Side-chain replacements in an antibody Fv modelled against a bacterial DUF4031 domain-containing protein

The starting design is an antibody Fv of 230 residues, made of a heavy-chain and a light-chain variable domain, and modelling does not settle on any one way for it to sit on the target. The target is a bacterial DUF4031 domain-containing protein, and the sequence used may be only one domain of it.

Target sequence: MSVYVDEPFMESRGKRWAHLTADSAEELHAFAELLGLLRQSFQTTPGKPWKDHYDVTESTRERAIGMGAIPESSKGGVERRSKARRQARERP

Starting design: VH: QVQLVQSGAEVKKPGASVKVSCKASGYTYTKYLMHWVRQAPGQGLEWMGWIIFVLGRTNFAQIFQGRVTLTRDTSISTAYMDLNRLKSDDTAVYYCARETMSFIGGKWIMNEVWGAGTTVTVSS VL: DIQMTQSPSSLSASVGDRVTITCQASQDVFDLLNWYQQQPGKAPKLLIYDASNLYTGVPSRFSGSGSGTDFTFTISSLQPEDIGTYYCQQGRRGYTFGGGTKLEIK

All structures, and all judgments of whether binding rises, falls or holds, are computed rather than measured. Residues are numbered sequentially along each chain. Each step makes one or more replacements in the incumbent, the best design up to that point, and is compared with it.

Step 1. Asparagine goes in place of both heavy-chain Tyr29 (CDR-H1) and light-chain Leu32 (CDR-L1). The model output is impaired binding to the target. Both replacements exchange a larger, more hydrophobic side chain for a small polar amide. Neither design has a dependable placement on the target, so contacts cannot explain the decline. The starting design remains the incumbent.

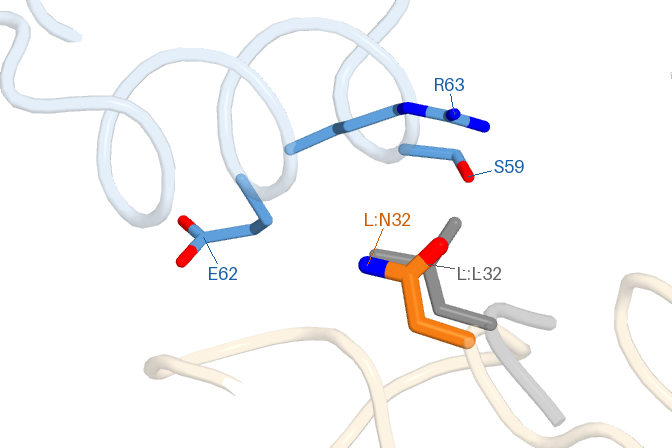
Asparagine in place of light-chain Leu32 near target Ser59, Glu62 and Arg63, with the old side chain in gray, the new one in orange and target residues in blue. Only one of the repeated predictions is pictured each time, with dashes for its possible hydrogen bonds; the text counts only contacts that most of the models share.

Step 2. Phenylalanine goes in place of heavy-chain Leu55 (CDR-H2), and valine in place of heavy-chain Ile109 (CDR-H3). Predicted binding by this variant far surpasses that of the incumbent. A defined complex now emerges, in which Phe55 rests against Glu27, Ala30 and Leu34 of a target helix, while Val109 makes no consistent contact. Alanine's small side chain plausibly leaves room for a flat ring to lie on the helix beside the leucine. The contacts point to Phe55, although this step does not separate the two replacements. Both are carried forward.

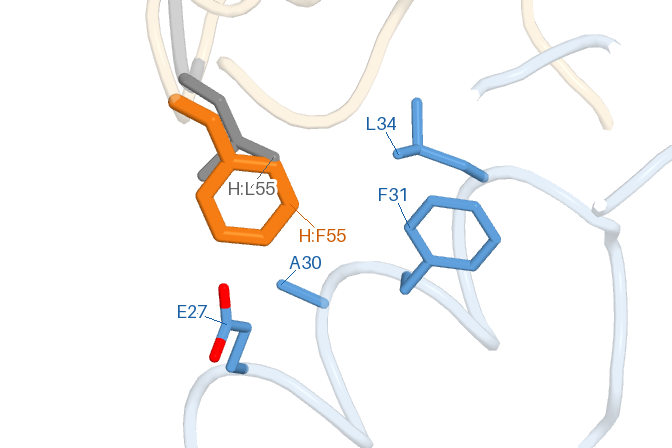
Phenylalanine in place of heavy-chain Leu55, with target Glu27, Ala30, Phe31 and Leu34.

Step 3. With alanine in place of heavy-chain Lys31 (CDR-H1), the variant is predicted to bind more weakly than the incumbent. Lys31 lies against target Ala30 and Glu33, whereas alanine reaches only Glu33. Nearby, heavy-chain Tyr29 loses its hydrogen bond to Glu33, and a new contact between heavy-chain Phe55 and target Phe31 does not compensate. A lone methyl group may be too small to cover this stretch of helix and steady the loop. Lys31 stays.

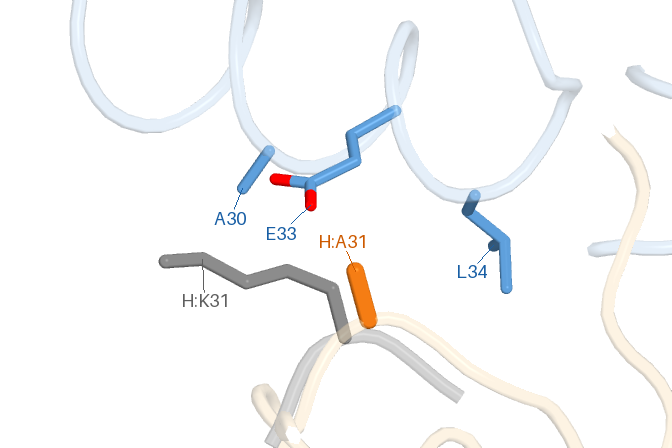
Alanine in place of heavy-chain Lys31, with target Ala30, Glu33 and Leu34.

Step 4. Glycine in place of heavy-chain Phe103 (CDR-H3), together with tyrosine in place of light-chain Phe30 (CDR-L1), gives computed binding roughly equivalent to the incumbent's. Phe103 only grazes target Leu38, and the glycine only grazes Glu33, so there seems little to lose. Tyr30 meets target Glu58 and Glu62 just as phenylalanine does, with no evident benefit from its hydroxyl. Heavy-chain Trp108 gains a hydrogen bond to the backbone of target Leu34 and a contact with Arg63, without a net predicted advantage. Neither replacement is kept.

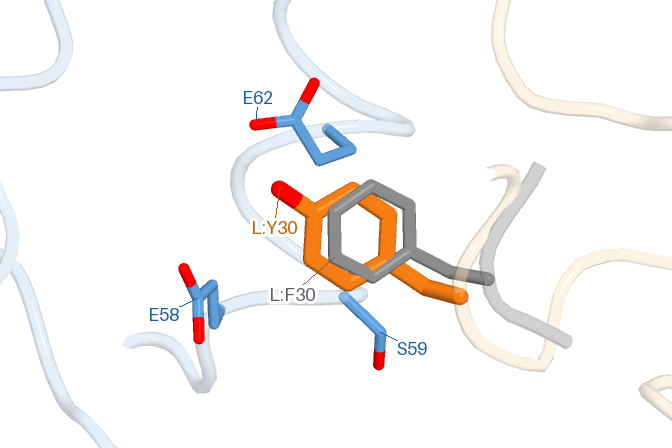
Tyrosine in place of light-chain Phe30, with target Glu58, Ser59 and Glu62.

Step 5. Relative to the incumbent, lysine in place of heavy-chain Arg57 (CDR-H2) and isoleucine in place of light-chain Leu32 make the modelled interaction stronger. Arg57 forms a salt bridge with target Glu27; Lys57 gives this up and lies against Met1 and Gly68 instead. Heavy-chain Phe55 also comes into contact with target Phe31. Ile32 touches target Glu62 and Arg63, as leucine does. The slimmer lysine may let CDR-H2 fit more closely, which could outweigh an exposed salt bridge, but the two replacements are assessed as a pair. Both enter the incumbent.

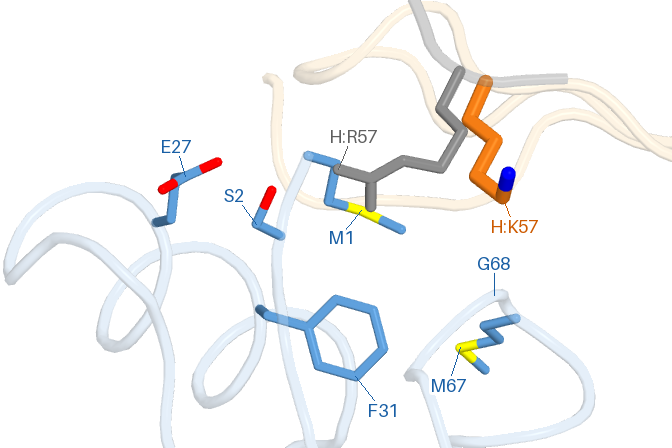
Lysine in place of heavy-chain Arg57, with target Met1, Ser2, Glu27, Phe31, Met67 and Gly68.

Step 6. For leucine in place of heavy-chain Met101 (CDR-H3), the model reports essentially unaltered binding. Methionine touches target Gly36, just past the end of a helix, and leucine touches the adjacent Leu35. The two side chains are nonpolar and similar in volume, so one modest contact probably substitutes for another. Met101 is retained.

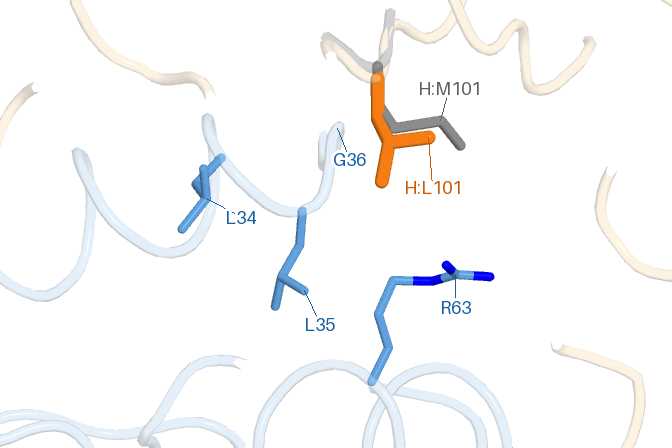
Leucine in place of heavy-chain Met101, with target Leu34, Leu35, Gly36 and Arg63.

Step 7. Tyrosine goes in place of heavy-chain Ile52 (CDR-H2), and leucine in place of heavy-chain Phe55. Predicted binding by the variant trails that of the incumbent by a wide margin. In the incumbent, Ile52 sits against target Leu34 and Met67, and Phe55 against Met1, Glu27, Ala30 and Phe31, together covering a largely hydrophobic patch. The variant has no reliable position on the target. Tyrosine may crowd the patch, but leucine at 55, which the unplaced starting design also has, could account for the result alone. Both replacements are discarded.

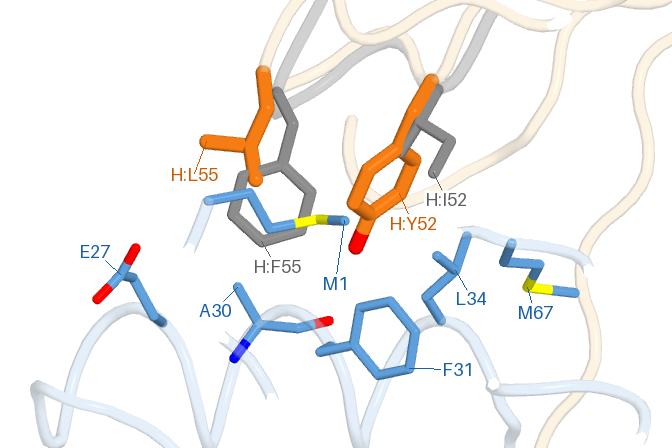
Tyrosine in place of heavy-chain Ile52 and leucine in place of Phe55, laid onto the earlier design's pose, with target Met1, Glu27, Ala30, Phe31, Leu34 and Met67.

Step 8. With alanine in place of heavy-chain Lys31 and leucine in place of heavy-chain Phe55, the variant is expected to bind far more weakly than the incumbent. Both original residues bear on the helix around target Ala30, and without them the model cannot place the Fv with any certainty. Ala31 alone leaves a defined complex in step 3, albeit in an earlier incumbent, so the loss of the ring at 55 is the likelier main cause. The incumbent is unchanged.

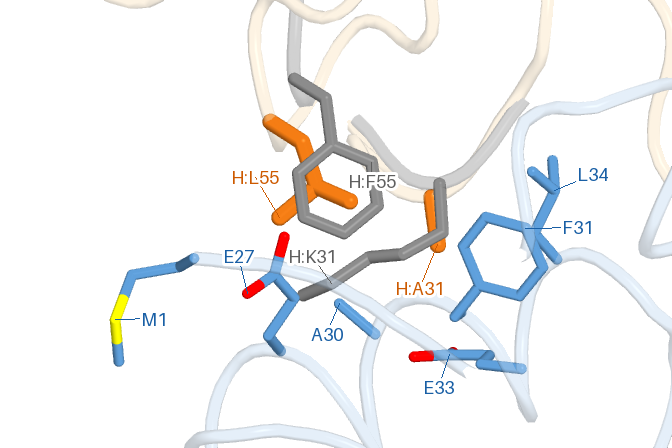
Leucine in place of heavy-chain Phe55 and alanine in place of Lys31, with target Met1, Glu27, Ala30, Phe31, Glu33 and Leu34.

Step 9. Tyrosine in place of heavy-chain Phe55, combined with serine in place of light-chain Arg93 (CDR-L3), is computed to be far worse for binding than the incumbent. Arg93 forms a salt bridge with target Glu62, hydrogen-bonds to its backbone and leans on Ile65. Serine is uncharged and much too short to do the same. Tyrosine keeps the ring at 55 but adds a hydroxyl, which may be costly to bury near target Met1 and Phe31. The variant's placement is unresolved, so both explanations are conjecture. Neither replacement is kept.

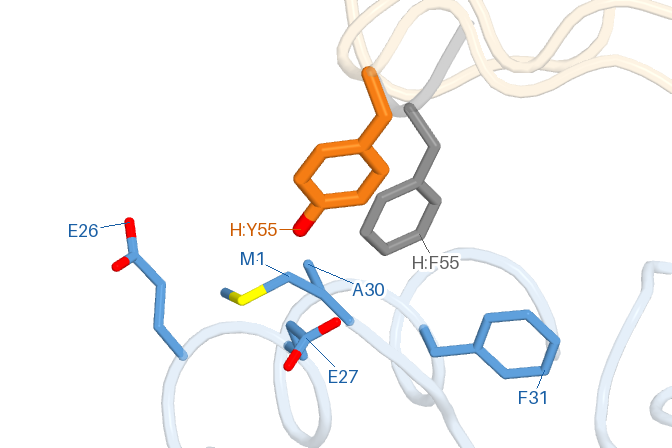
Tyrosine in place of heavy-chain Phe55, with target Met1, Glu26, Glu27, Ala30 and Phe31.

Step 10. Relative to the incumbent, arginine in place of heavy-chain Phe103 and serine in place of light-chain Arg93 make the predicted interaction weaker. Phe103, which now rests on target Leu38, gives way to an arginine that only brushes it, and Ser93 has no lasting contact with the target. Heavy-chain Ile52 loses target Met67, while heavy-chain Trp50 gains a hydrogen bond to the backbone of target Gly66. Either replacement could contribute to the decline. A defined complex survives with Ser93, which suggests that Tyr55 has a part in the larger loss of step 9. The incumbent stands.

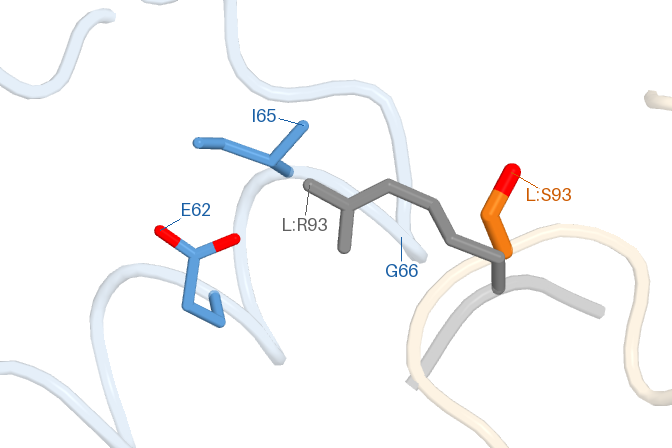
Serine in place of light-chain Arg93, with target Glu62, Ile65 and Gly66.

Step 11. The model output for valine in place of heavy-chain Lys31 is practically unaltered binding. Valine keeps the contacts with target Ala30 and Glu33 and also reaches Leu34. Set beside alanine in step 3, this suggests that the position needs some hydrocarbon bulk more than it needs a positive charge, even next to a glutamate. With no clear gain, Lys31 remains.

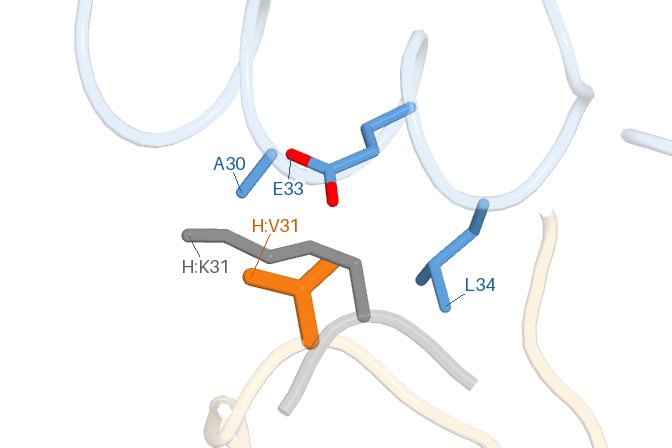
Valine in place of heavy-chain Lys31, with target Ala30, Glu33 and Leu34.

Step 12. With leucine in place of heavy-chain Trp108 (CDR-H3), modelled binding surpasses that of the incumbent. Tryptophan lies against Gly36 and Leu37 of a target loop, whereas leucine touches only Gly36. At the same time, heavy-chain Phe103 gains a backbone-to-backbone hydrogen bond with Gly36. Removing the bulky indole plausibly lets the two main chains approach, so that a smaller side chain gives a better fit. Leu108 is carried forward.

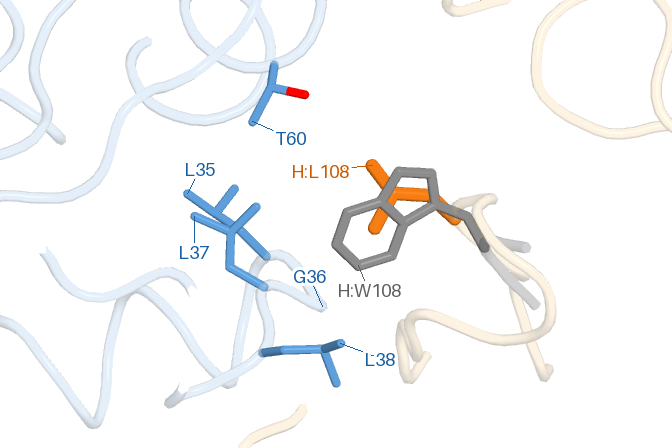
Leucine in place of heavy-chain Trp108, with target Leu35, Gly36, Leu37, Leu38 and Thr60.

Step 13. With threonine in place of heavy-chain Ser102 (CDR-H3) and leucine in place of light-chain Ile32, the variant and the incumbent are predicted to bind about equally. Serine and threonine both merely skim target Gly36, and leucine keeps isoleucine's contacts with Glu62 and Arg63. Light-chain Phe30 loses touch with target Glu58 at no apparent cost. Both replacements are conservative, and neither is adopted.

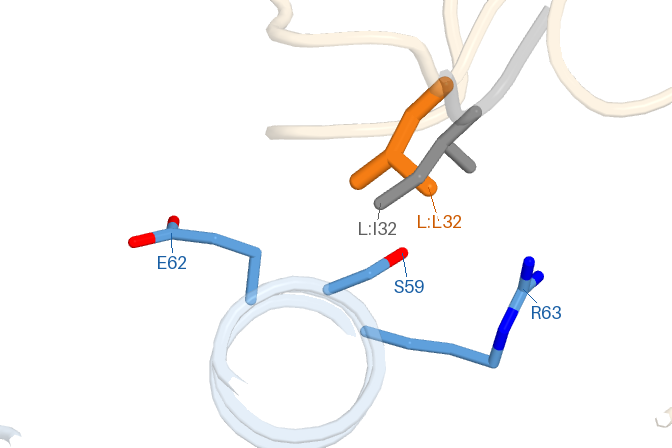
Leucine in place of light-chain Ile32, with target Ser59, Glu62 and Arg63.

Step 14. Valine in place of heavy-chain Lys31, paired with leucine in place of light-chain Ile32, is computed to bind much as the incumbent does. Here valine trades lysine's contact with target Ala30 for one with Leu34 and keeps Glu33. Leu32 again lies against target Glu62 and Arg63. The repeated tolerance of leucine suggests that the gain in step 5 owes more to heavy-chain Lys57 than to light-chain Ile32. The incumbent is retained.

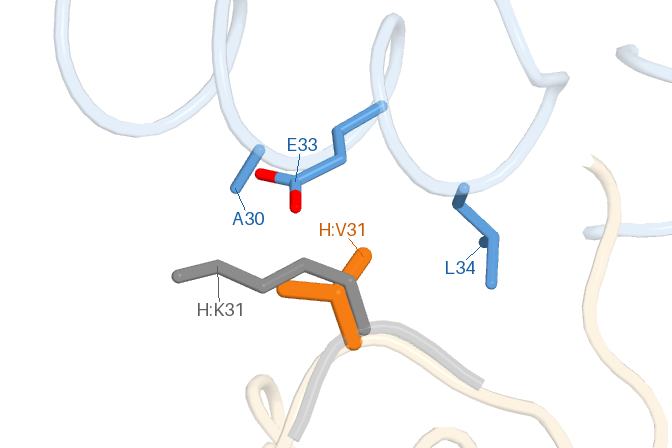
Valine in place of heavy-chain Lys31, with target Ala30, Glu33 and Leu34.

Step 15. Relative to the incumbent, valine in place of heavy-chain Lys31 and leucine in place of heavy-chain Met101 leave the predicted interaction neither clearly stronger nor weaker. Val31 again touches target Glu33 and Leu34, and Leu101 takes over methionine's present contact with Leu35. Heavy-chain Ile52 loses target Met67 without an evident penalty. Two replacements tolerated separately are thus tolerated together, but they are not kept.

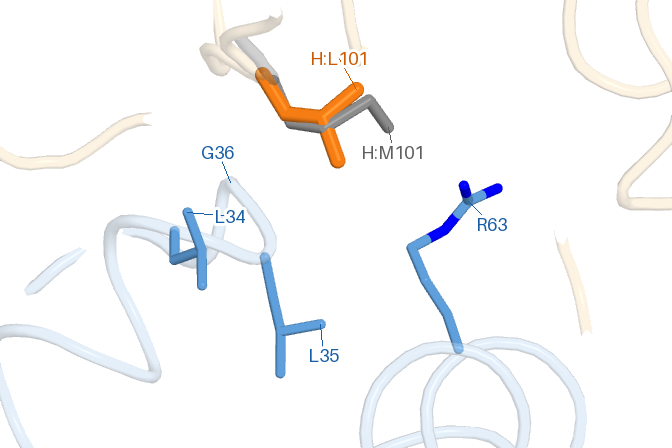
Leucine in place of heavy-chain Met101, with target Leu34, Leu35, Gly36 and Arg63.

Step 16. For leucine in place of heavy-chain Met101 alone, now alongside Leu108, the model shows no appreciable change in binding. Either side chain rests on target Leu35. As in step 6, a medium-sized nonpolar residue appears sufficient, whether straight or branched. Met101 stays.

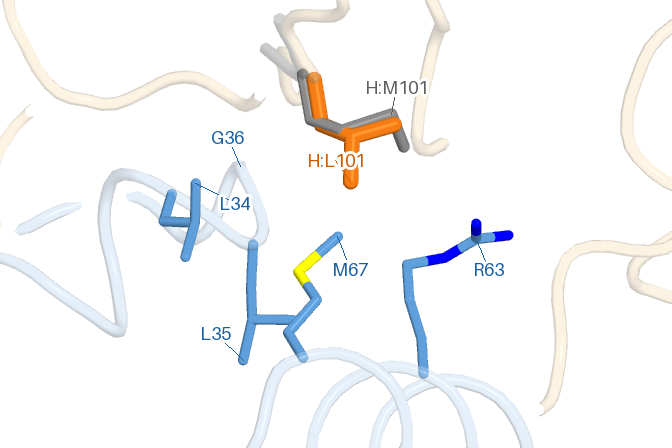
Leucine in place of heavy-chain Met101, with target Leu34, Leu35, Gly36, Arg63 and Met67.

The best design overall is the incumbent from step 12, which differs from the start by heavy-chain Phe55, Lys57, Leu108 and Val109 and light-chain Ile32. It is predicted to bind far better than the starting design, and its interface is modelled with confidence.

Final design: VH: QVQLVQSGAEVKKPGASVKVSCKASGYTYTKYLMHWVRQAPGQGLEWMGWIIFVFGKTNFAQIFQGRVTLTRDTSISTAYMDLNRLKSDDTAVYYCARETMSFIGGKLVMNEVWGAGTTVTVSS VL: DIQMTQSPSSLSASVGDRVTITCQASQDVFDILNWYQQQPGKAPKLLIYDASNLYTGVPSRFSGSGSGTDFTFTISSLQPEDIGTYYCQQGRRGYTFGGGTKLEIK

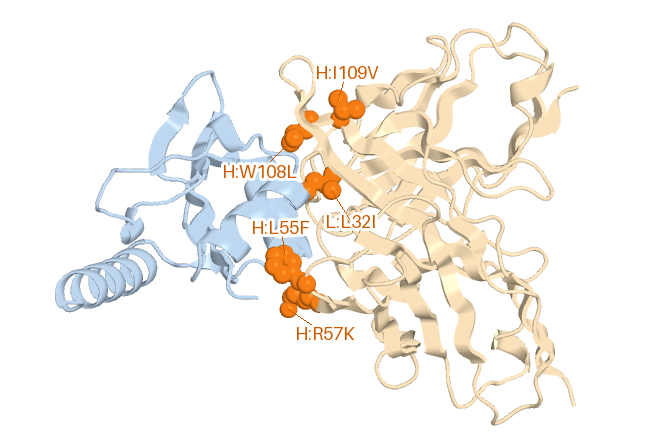
The whole final complex, with the target in pale blue, the binder in pale orange and the side chains that differ from the start as orange spheres.

Against this target, the predictions chiefly favor nonpolar cover for the patch formed by Met1, Ala30, Phe31, Leu34 and Met67. Phenylalanine at heavy-chain 55 appears central, since every design with leucine or tyrosine there lacks a defined complex. Around it, heavy-chain Ile52 meets target Met1, Leu34 and Met67, heavy-chain Leu33 and Trp50 also meet Met67, and heavy-chain Lys57 lies against Met1 and Gly68. Beside target Glu33, which hydrogen-bonds to heavy-chain Tyr29, heavy-chain position 31 accepts lysine or valine. From target Leu35 to Leu38, the predictions favor a close approach by CDR-H3, with methionine or leucine at 101, leucine at 108, and the backbone of Phe103 bonded to target Gly36.

The light chain answers the target's charged helix. In the final model its Arg92 pairs with target Glu62, Asp50 pairs with Arg63 and Asp31 hydrogen-bonds to Ser59, although no step tests these residues. Light-chain position 30 tolerates phenylalanine or tyrosine, and 32 isoleucine or leucine. The predictions disfavor alanine at heavy-chain 31, the bulk of tryptophan at heavy-chain 108 and either tested departure from heavy-chain Phe55. They also caution against asparagine at heavy-chain 29 or light-chain 32, tyrosine at heavy-chain 52, arginine at heavy-chain 103 and serine at light-chain 93, though each of these appears only alongside another replacement.